# Shaping a minibinder against a GNAT acetyltransferase

The target is a GNAT family acetyltransferase from Bacillales. Its site spans helices and loops, mixing nonpolar side chains with charged ones, including several arginines. The binder is an 87-residue miniprotein that meets it with helices 2 and 3.

Target sequence: MIKTYEAKYKQEIVDLVLYVQNSEFHLNIGIEEQSDILDIPTYYLADGGNFWVALNEAGNVIGTIGLQQLTEELYILKKFFIYSDYRGKAFSLELFNELIIYAKKQGIKTVILDTPSIATRSHRFYEKNGFKGISKQDLPVHYDYPDRDSLLYRLNL

Starting binder sequence: GLSDAYEEARDFIRKNPSPIDFSDKVYDIHDEYEDTPYAAPLFKLAERAELAAFYVEADPDITTVEEKEKAVAEKYLAIIDEMEAAQ

The predicted pose of the binder on its target:
Amino acid sequence: MIKTYEAKYKQEIVDLVLYVQNSEFHLNIGIEEQSDILDIPTYYLADGGNFWVALNEAGNVIGTIGLQQLTEELYILKKFFIYSDYRGKAFSLELFNELIIYAKKQGIKTVILDTPSIATRSHRFYEKNGFKGISKQDLPVHYDYPDRDSLLYRLNL
Amino acid sequence: GLSDAYEEARDFIRKNPSPIDFSDKVYDIHDEYEDTPYAAPLFKLAERAELAAFYVEADPDITTVEEKEKAVAEKYLAIIDEMEAAQ
Repeated sequence: MIKTYEAKYKQEIVDLVLYVQNSEFHLNIGIEEQSDILDIPTYYLADGGNFWVALNEAGNVIGTIGLQQLTEELYILKKFFIYSDYRGKAFSLELFNELIIYAKKQGIKTVILDTPSIATRSHRFYEKNGFKGISKQDLPVHYDYPDRDSLLYRLNL
Repeated sequence: GLSDAYEEARDFIRKNPSPIDFSDKVYDIHDEYEDTPYAAPLFKLAERAELAAFYVEADPDITTVEEKEKAVAEKYLAIIDEMEAAQ
């Protein structure tokens, strides 16, 4: 089941993001480098963005996806994570579709993201769903992201 | 079958010890078997292969391209052997 963010999910979201990034994938990204997940209302909900969770049958958070406003026209897909036991099922597509449905309803024109060059499953997912690779020169504004030989992707809605 | 899929993955690594190319190859193999009982173990193989690339990239003692390719190829072959033995 996909639901929008509620404060009761905060700790489960933080646990999931840090576990997938650091315990599973060894990206070594500290909480201080991503304070946005400590204050989802401010960083995602206070303007045009949004944040969703996927819940299992027990009501536990097993996946996340966020949409953060960068400019009036440009939004960033962030924090798209799922626990390993729930991958290869419909949850990734359900989370992504909720974000896209929301973005279209809001009149959002452009969604971008960054992902490590070695994150093969992510590349395949985004390209299959209409994202195209871009370079930094293609961005209308400066956008900082982790220096891990990351690729940039753009989806025009 | 599954044994053929594992051997195809081994042959690819031995000829092309690239972390990105191997992970992509195993996801392609998984897609060929998507509607079979072999899909689940092949998806798991692809995930483990991708994870091994992240482990190698995070290791500060592995700095050259040749070192990274060797370390990843060794991890991939070990993963395939482990998963095949567990079948």

Each round makes substitutions in the running best, the highest-ranked binder so far. All structures and binding effects here are computed, and confirming them would take experiments.

## The Thr120 region and the arginines

Round 1 changes glutamate 50 to tyrosine and glutamate 57 to alanine, both in helix 3. Glu50 rests against target Ala119 and Thr120 and hydrogen-bonds to the backbone of Thr120 and Arg121, while Glu57 touches target Ile118. If you make both substitutions, predicted binding goes down, so the starting design stays. The variant cannot be placed reliably on the target. Losing the backbone hydrogen bonds is a plausible cause, but the two effects cannot be separated.

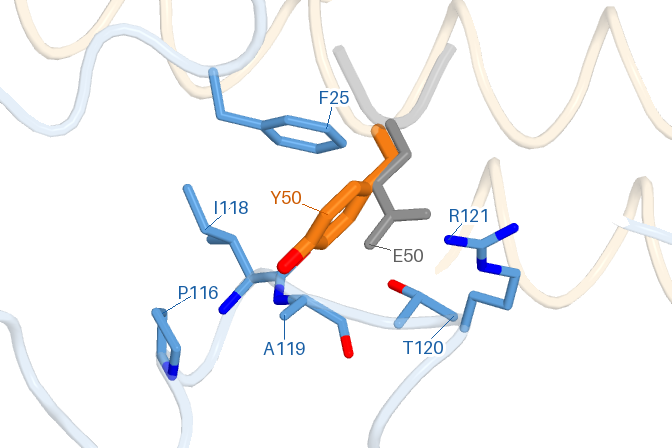
Glutamate 50 (gray) to tyrosine (orange), overlaid on the earlier pose, with target residues including Ala119, Thr120 and Arg121 in blue. Throughout, dashed lines are the polar contacts of just the one model drawn; the text goes by what most predictions agree on, which may be fewer bonds.

Round 2 changes aspartate 24 to asparagine in helix 2 and tyrosine 55 to alanine in helix 3. Asp24 touches target Thr120 and forms a salt bridge with Arg124; Tyr55 lies against target His26. The bottom line is improved predicted binding, and both are carried forward. Asn24 keeps the Thr120 contact and hydrogen-bonds to Arg124, Ala55 hardly reaches His26, and binder Leu51 loses contact with target Glu24. Either substitution could supply the gain.

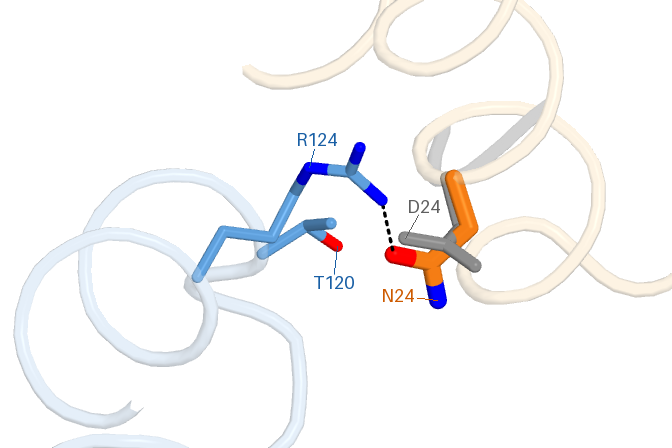
Aspartate 24 to asparagine, beside target Thr120 and Arg124.

Round 3 changes asparagine 24 to isoleucine, replacing the amide that bonds to target Arg124. The modeled complex suggests that this greatly loosens binding relative to the running best. Ile24 still touches target Thr120, although binder Glu50 no longer packs there. A hydrocarbon side chain cannot hydrogen-bond to Arg124, which probably explains much of the loss.

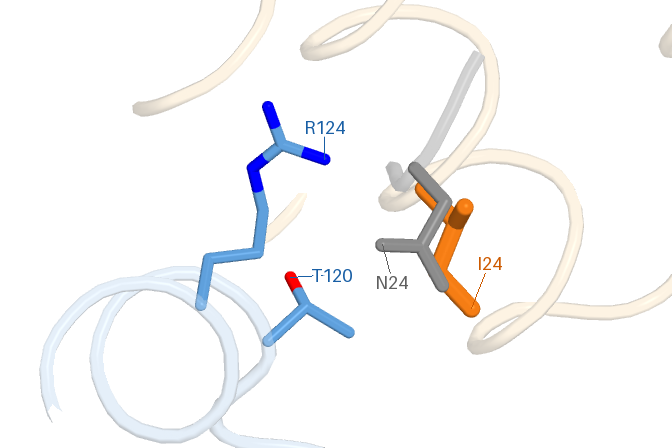
Asparagine 24 to isoleucine, with target Thr120 and Arg124.

Round 4 changes glutamate 47 to aspartate in helix 3, where Glu47 forms a salt bridge with target Arg87. If you make this substitution, predicted binding goes up, and Asp47 joins the running best. It keeps the bridge and adds a hydrogen bond to target Ser84, while binder Leu51 regains target Glu24. The shorter side chain seems to place its carboxylate within reach of both Ser84 and Arg87.

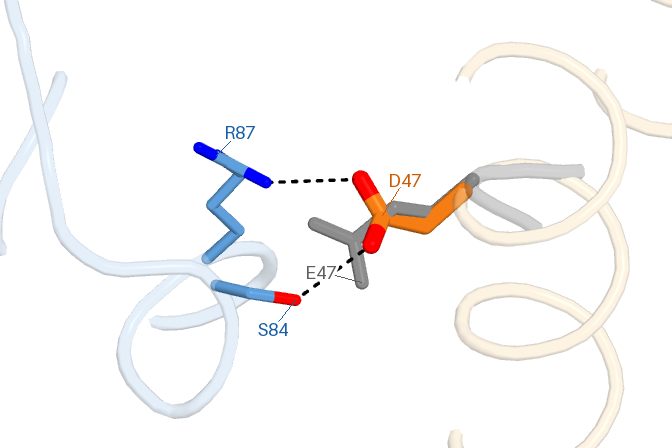
Glutamate 47 to aspartate, with target Ser84 and Arg87.

Round 5 changes phenylalanine 43 to glutamine. This helix 3 ring lies against target Arg87, Gly88 and Arg121. The bottom line is much poorer predicted binding. Gln43 only grazes Arg121, and binder Asp47 trades target Ser84 and Arg87 for a salt bridge with Arg121. The ring likely gives the arginines a broad surface that a flexible amide cannot.

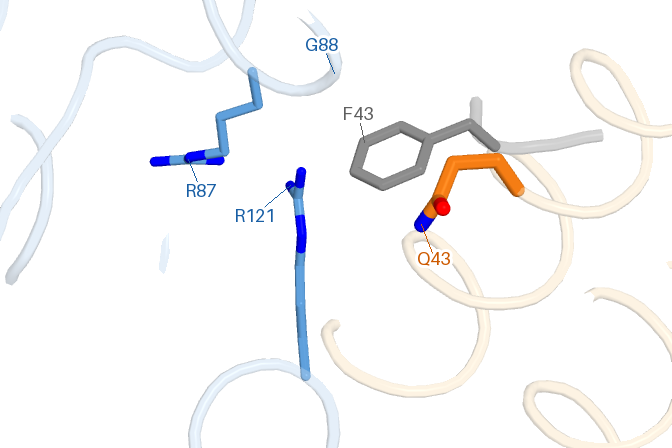
Phenylalanine 43 to glutamine, with target Arg87, Gly88 and Arg121.

Round 6 changes asparagine 24 to leucine, at the contact with target Thr120 and Arg124. The modeled complex suggests far looser binding. Leu24 touches both residues but makes no hydrogen bond, and binder Glu50 again loses its packing against Thr120. Nonpolar contact appears to be a poor replacement here.

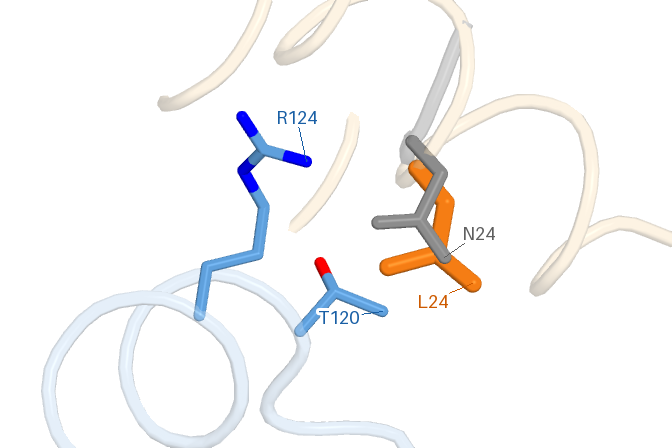
Asparagine 24 to leucine, near target Thr120 and Arg124.

Round 7 changes asparagine 24 to histidine, again replacing the hydrogen-bond partner of target Arg124. If you make this substitution, predicted binding stays about level, and Asn24 remains. His24 touches target Thr120 and Arg124 and preserves the hydrogen bond. Set beside isoleucine and leucine, this suggests that hydrogen bonding matters more than exact shape.

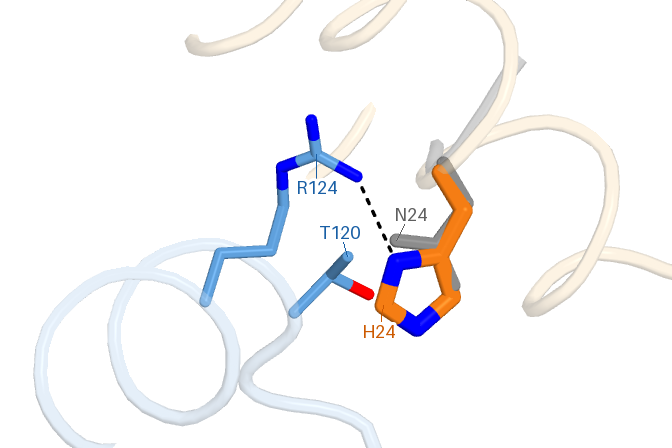
Asparagine 24 to histidine, near target Thr120 and Arg124.

## Along the face of helix 3

Round 8 changes leucine 51 to aspartate. Leu51 sits against target Glu24 and Phe25. The bottom line is poorer predicted binding. Asp51 gives up that packing and brings a negative charge close to Glu24, so repulsion probably contributes. Other contacts shift too: binder Asp47, for example, loses target Ser84 and gains a salt bridge with Arg121.

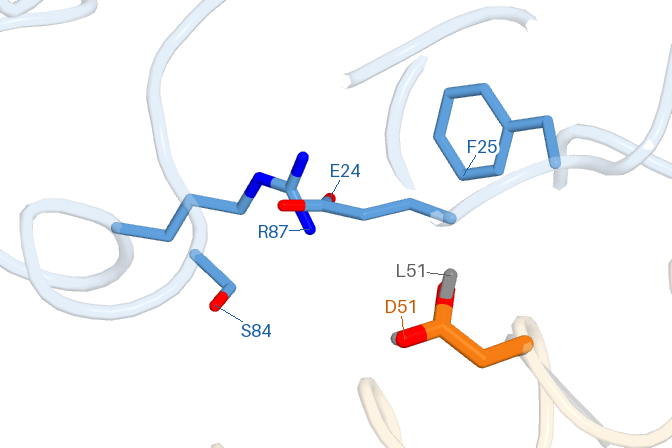
Leucine 51 to aspartate, with target Glu24, Phe25, Ser84 and Arg87.

Round 9 changes phenylalanine 43 to methionine and leucine 51 to alanine. The ring covers target Arg87, Gly88 and Arg121, and the leucine meets target Glu24 and Phe25. The modeled complex suggests that the pair loosens binding. Met43 retains only Gly88, Ala51 retains only Phe25, and binder Asp47 loses its bond to target Ser84. Reduced packing at either position could be responsible.

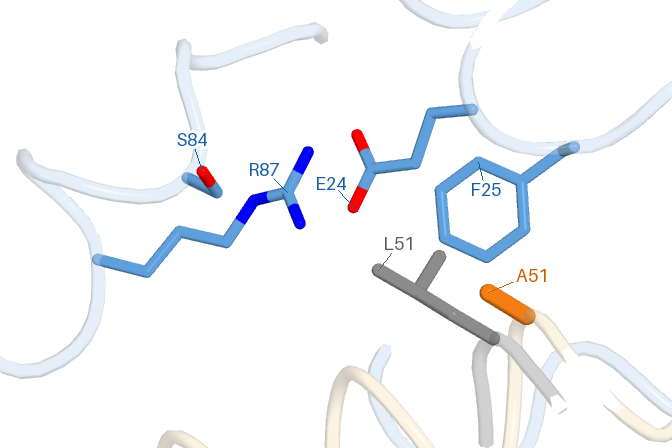
Leucine 51 to alanine, with target Glu24, Phe25, Ser84 and Arg87.

Round 10 changes lysine 44 to tyrosine and glutamate 50 to serine. Lys44 brushes target Ser84 and Asp85, while Glu50 bonds to the target backbone at Thr120 and Arg121. If you make both substitutions, predicted binding falls steeply. Tyr44 finds no lasting contact, Ser50 only skims target Phe25 and Ile118, and binder Tyr27 loses target Thr120. Serine is probably too short to reach the backbone, though the change at 44 may also contribute.

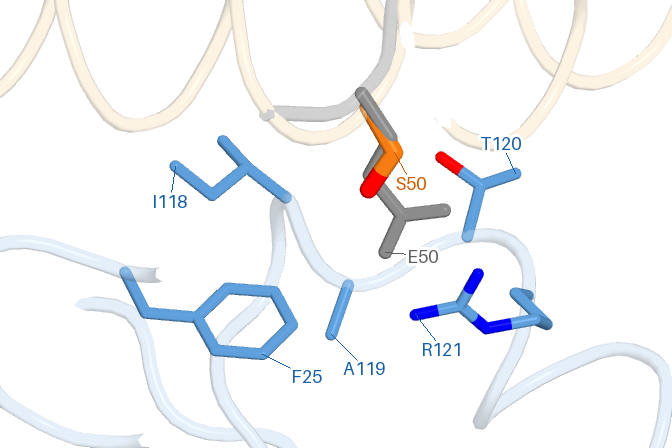
Glutamate 50 to serine, with target Phe25 and Ile118 through Arg121.

Round 11 changes alanine 55 to leucine, where the methyl group scarcely reaches target His26. The bottom line is poorer predicted binding, so Ala55 stays. Leu55 does pack against His26, and the contacts do not explain the decline.

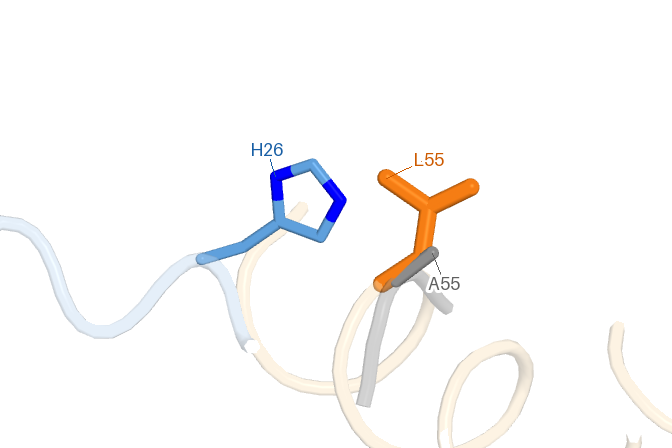
Alanine 55 to leucine, beside target His26.

Round 12 changes phenylalanine 43 to tyrosine, adding a hydroxyl to the ring that meets target Arg87, Gly88 and Arg121. The modeled complex suggests essentially unchanged binding, and Phe43 stays. Tyr43 keeps the same partners, supporting the idea that the aromatic ring is what counts.

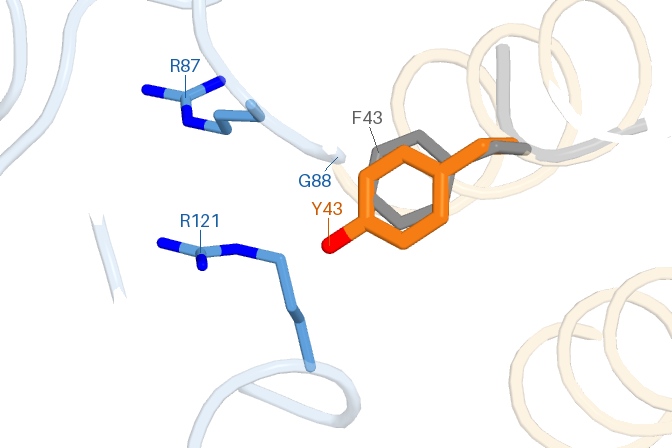
Phenylalanine 43 to tyrosine, with target Arg87, Gly88 and Arg121.

Round 13 changes alanine 53 to leucine. Ala53 makes only glancing contact with target Ile118. If you make this substitution, predicted binding goes up, and Leu53 is carried forward. It settles against Ile118, and binder Lys44 gains a hydrogen bond to target Ser84. The larger hydrophobic side chain likely fills space that alanine leaves open.

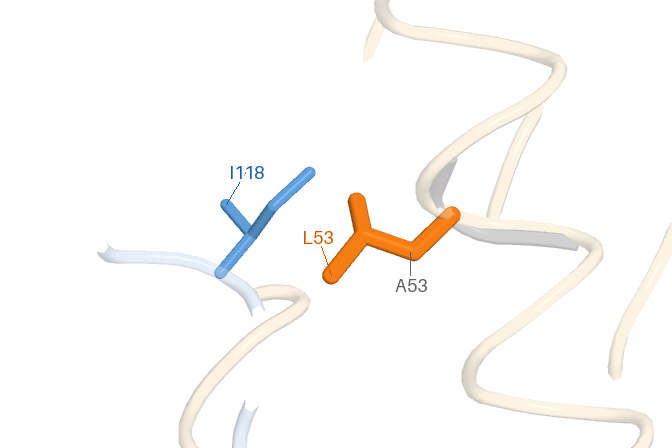
Alanine 53 to leucine, beside target Ile118.

## Helix 2 and the interface rim

Round 14 changes aspartate 28 to tyrosine in helix 2, where Asp28 forms a salt bridge with target Arg124. The bottom line is much poorer predicted binding. Tyr28 leans on the arginine, but the bridge is gone, as is a hydrogen bond from binder Asn24 to Arg124. Packing apparently cannot replace charge pairing here.

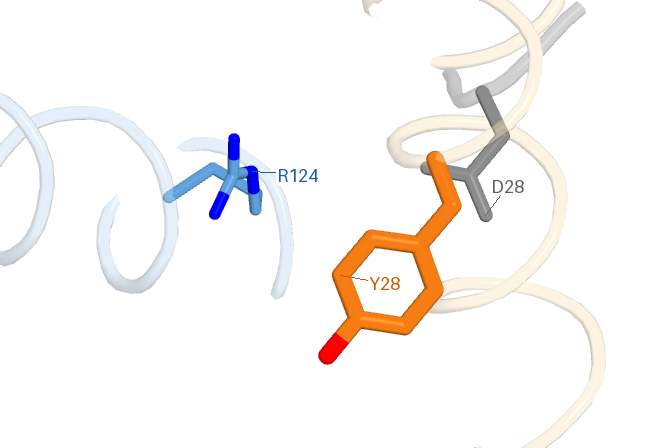
Aspartate 28 to tyrosine, beside target Arg124.

Round 15 changes aspartate 31 to asparagine in helix 2 and alanine 58 to glutamate in helix 3. Asp31 pairs with the charge of target Arg124, and Ala58 brushes target His26. The modeled complex suggests looser binding. Asn31 hardly contacts Arg124, while Glu58 meets target His26 and Leu27. The lost salt bridge is a likely cause, though neither substitution is tested alone.

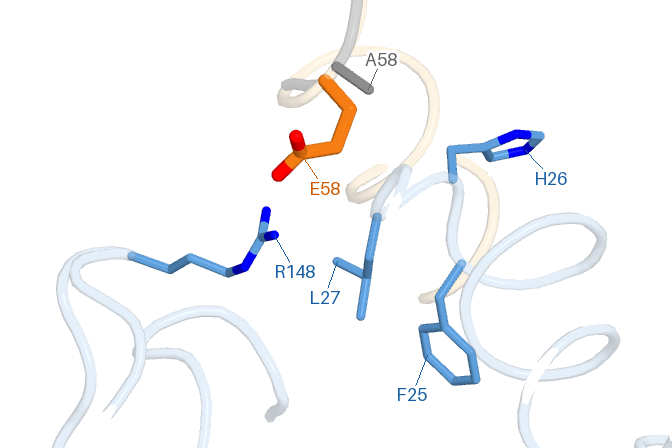
Alanine 58 to glutamate, with target Phe25, His26, Leu27 and Arg148.

Round 16 changes phenylalanine 22 to glutamine, at a helix 2 position with no persistent target contact. If you make this substitution, predicted binding goes up, and Gln22 is kept. It has no stable contact either, so the interface offers no explanation; an effect within the binder is possible.

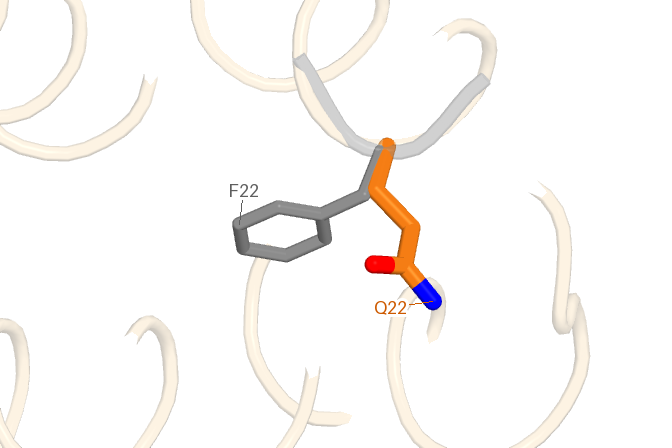
Phenylalanine 22 to glutamine, with no target residue close enough to draw.

Round 17 changes aspartate 28 to arginine, reversing the charge that pairs with target Arg124. The bottom line is much poorer predicted binding. Arg28 makes little contact with Arg124, and binder Asn24 loses its hydrogen bonds to that residue. As with tyrosine, removing the acid seems to unsettle neighboring bonds, here probably with added repulsion.

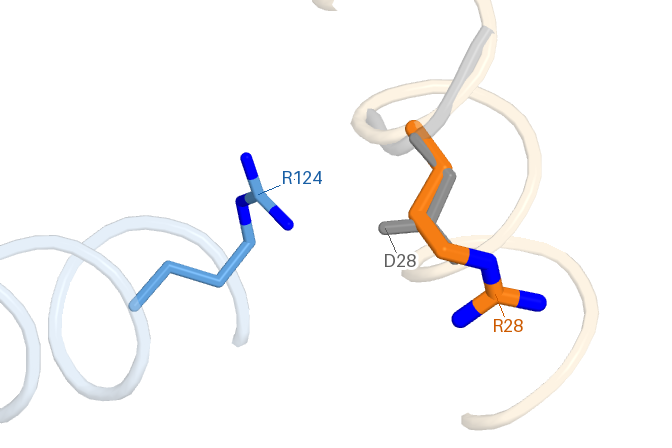
Aspartate 28 to arginine, beside target Arg124.

## The whole interface

The best design overall comes from round 16 and carries Gln22, Asn24, Asp47, Leu53 and Ala55. It is predicted to bind far better than the start, with a confidently modeled interface.

Final binder sequence: GLSDAYEEARDFIRKNPSPIDQSNKVYDIHDEYEDTPYAAPLFKLADRAELALFAVEADPDITTVEEKEKAVAEKYLAIIDEMEAAQ

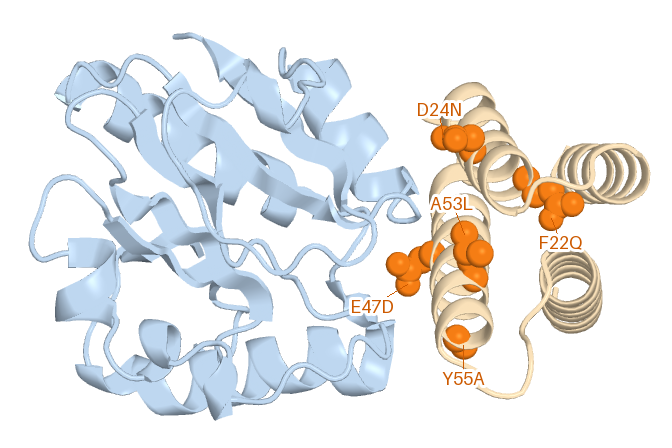
The final complex, with the target pale blue, the binder pale orange and side chains that differ from the start as orange spheres.

On binder helix 2, the predictions favor polar partners for target Arg124: aspartate at 28, probably also at 31, and a hydrogen-bonding asparagine or histidine at 24. Binder Tyr27 packs alongside, though it is never varied.

On helix 3, they favor an aromatic ring at 43 against target Arg87 and Arg121, aspartate at 47 for target Ser84 and Arg87, and leucines at 51 and 53 against target Phe25 and Ile118, respectively. Binder Glu50 appears to anchor the target backbone, although it is changed only in paired substitutions. Binder Phe54, untested, covers the target's nonpolar patch of Phe25, Leu27, Pro116, Ile118 and Ala119. Beyond these contacts, alanine is preferred to leucine at binder position 55, and glutamine to phenylalanine at 22.

The predictions disfavor binders with an aliphatic side chain at 24, no acid at 28, no ring at 43, or a negative charge at 51 beside target Glu24.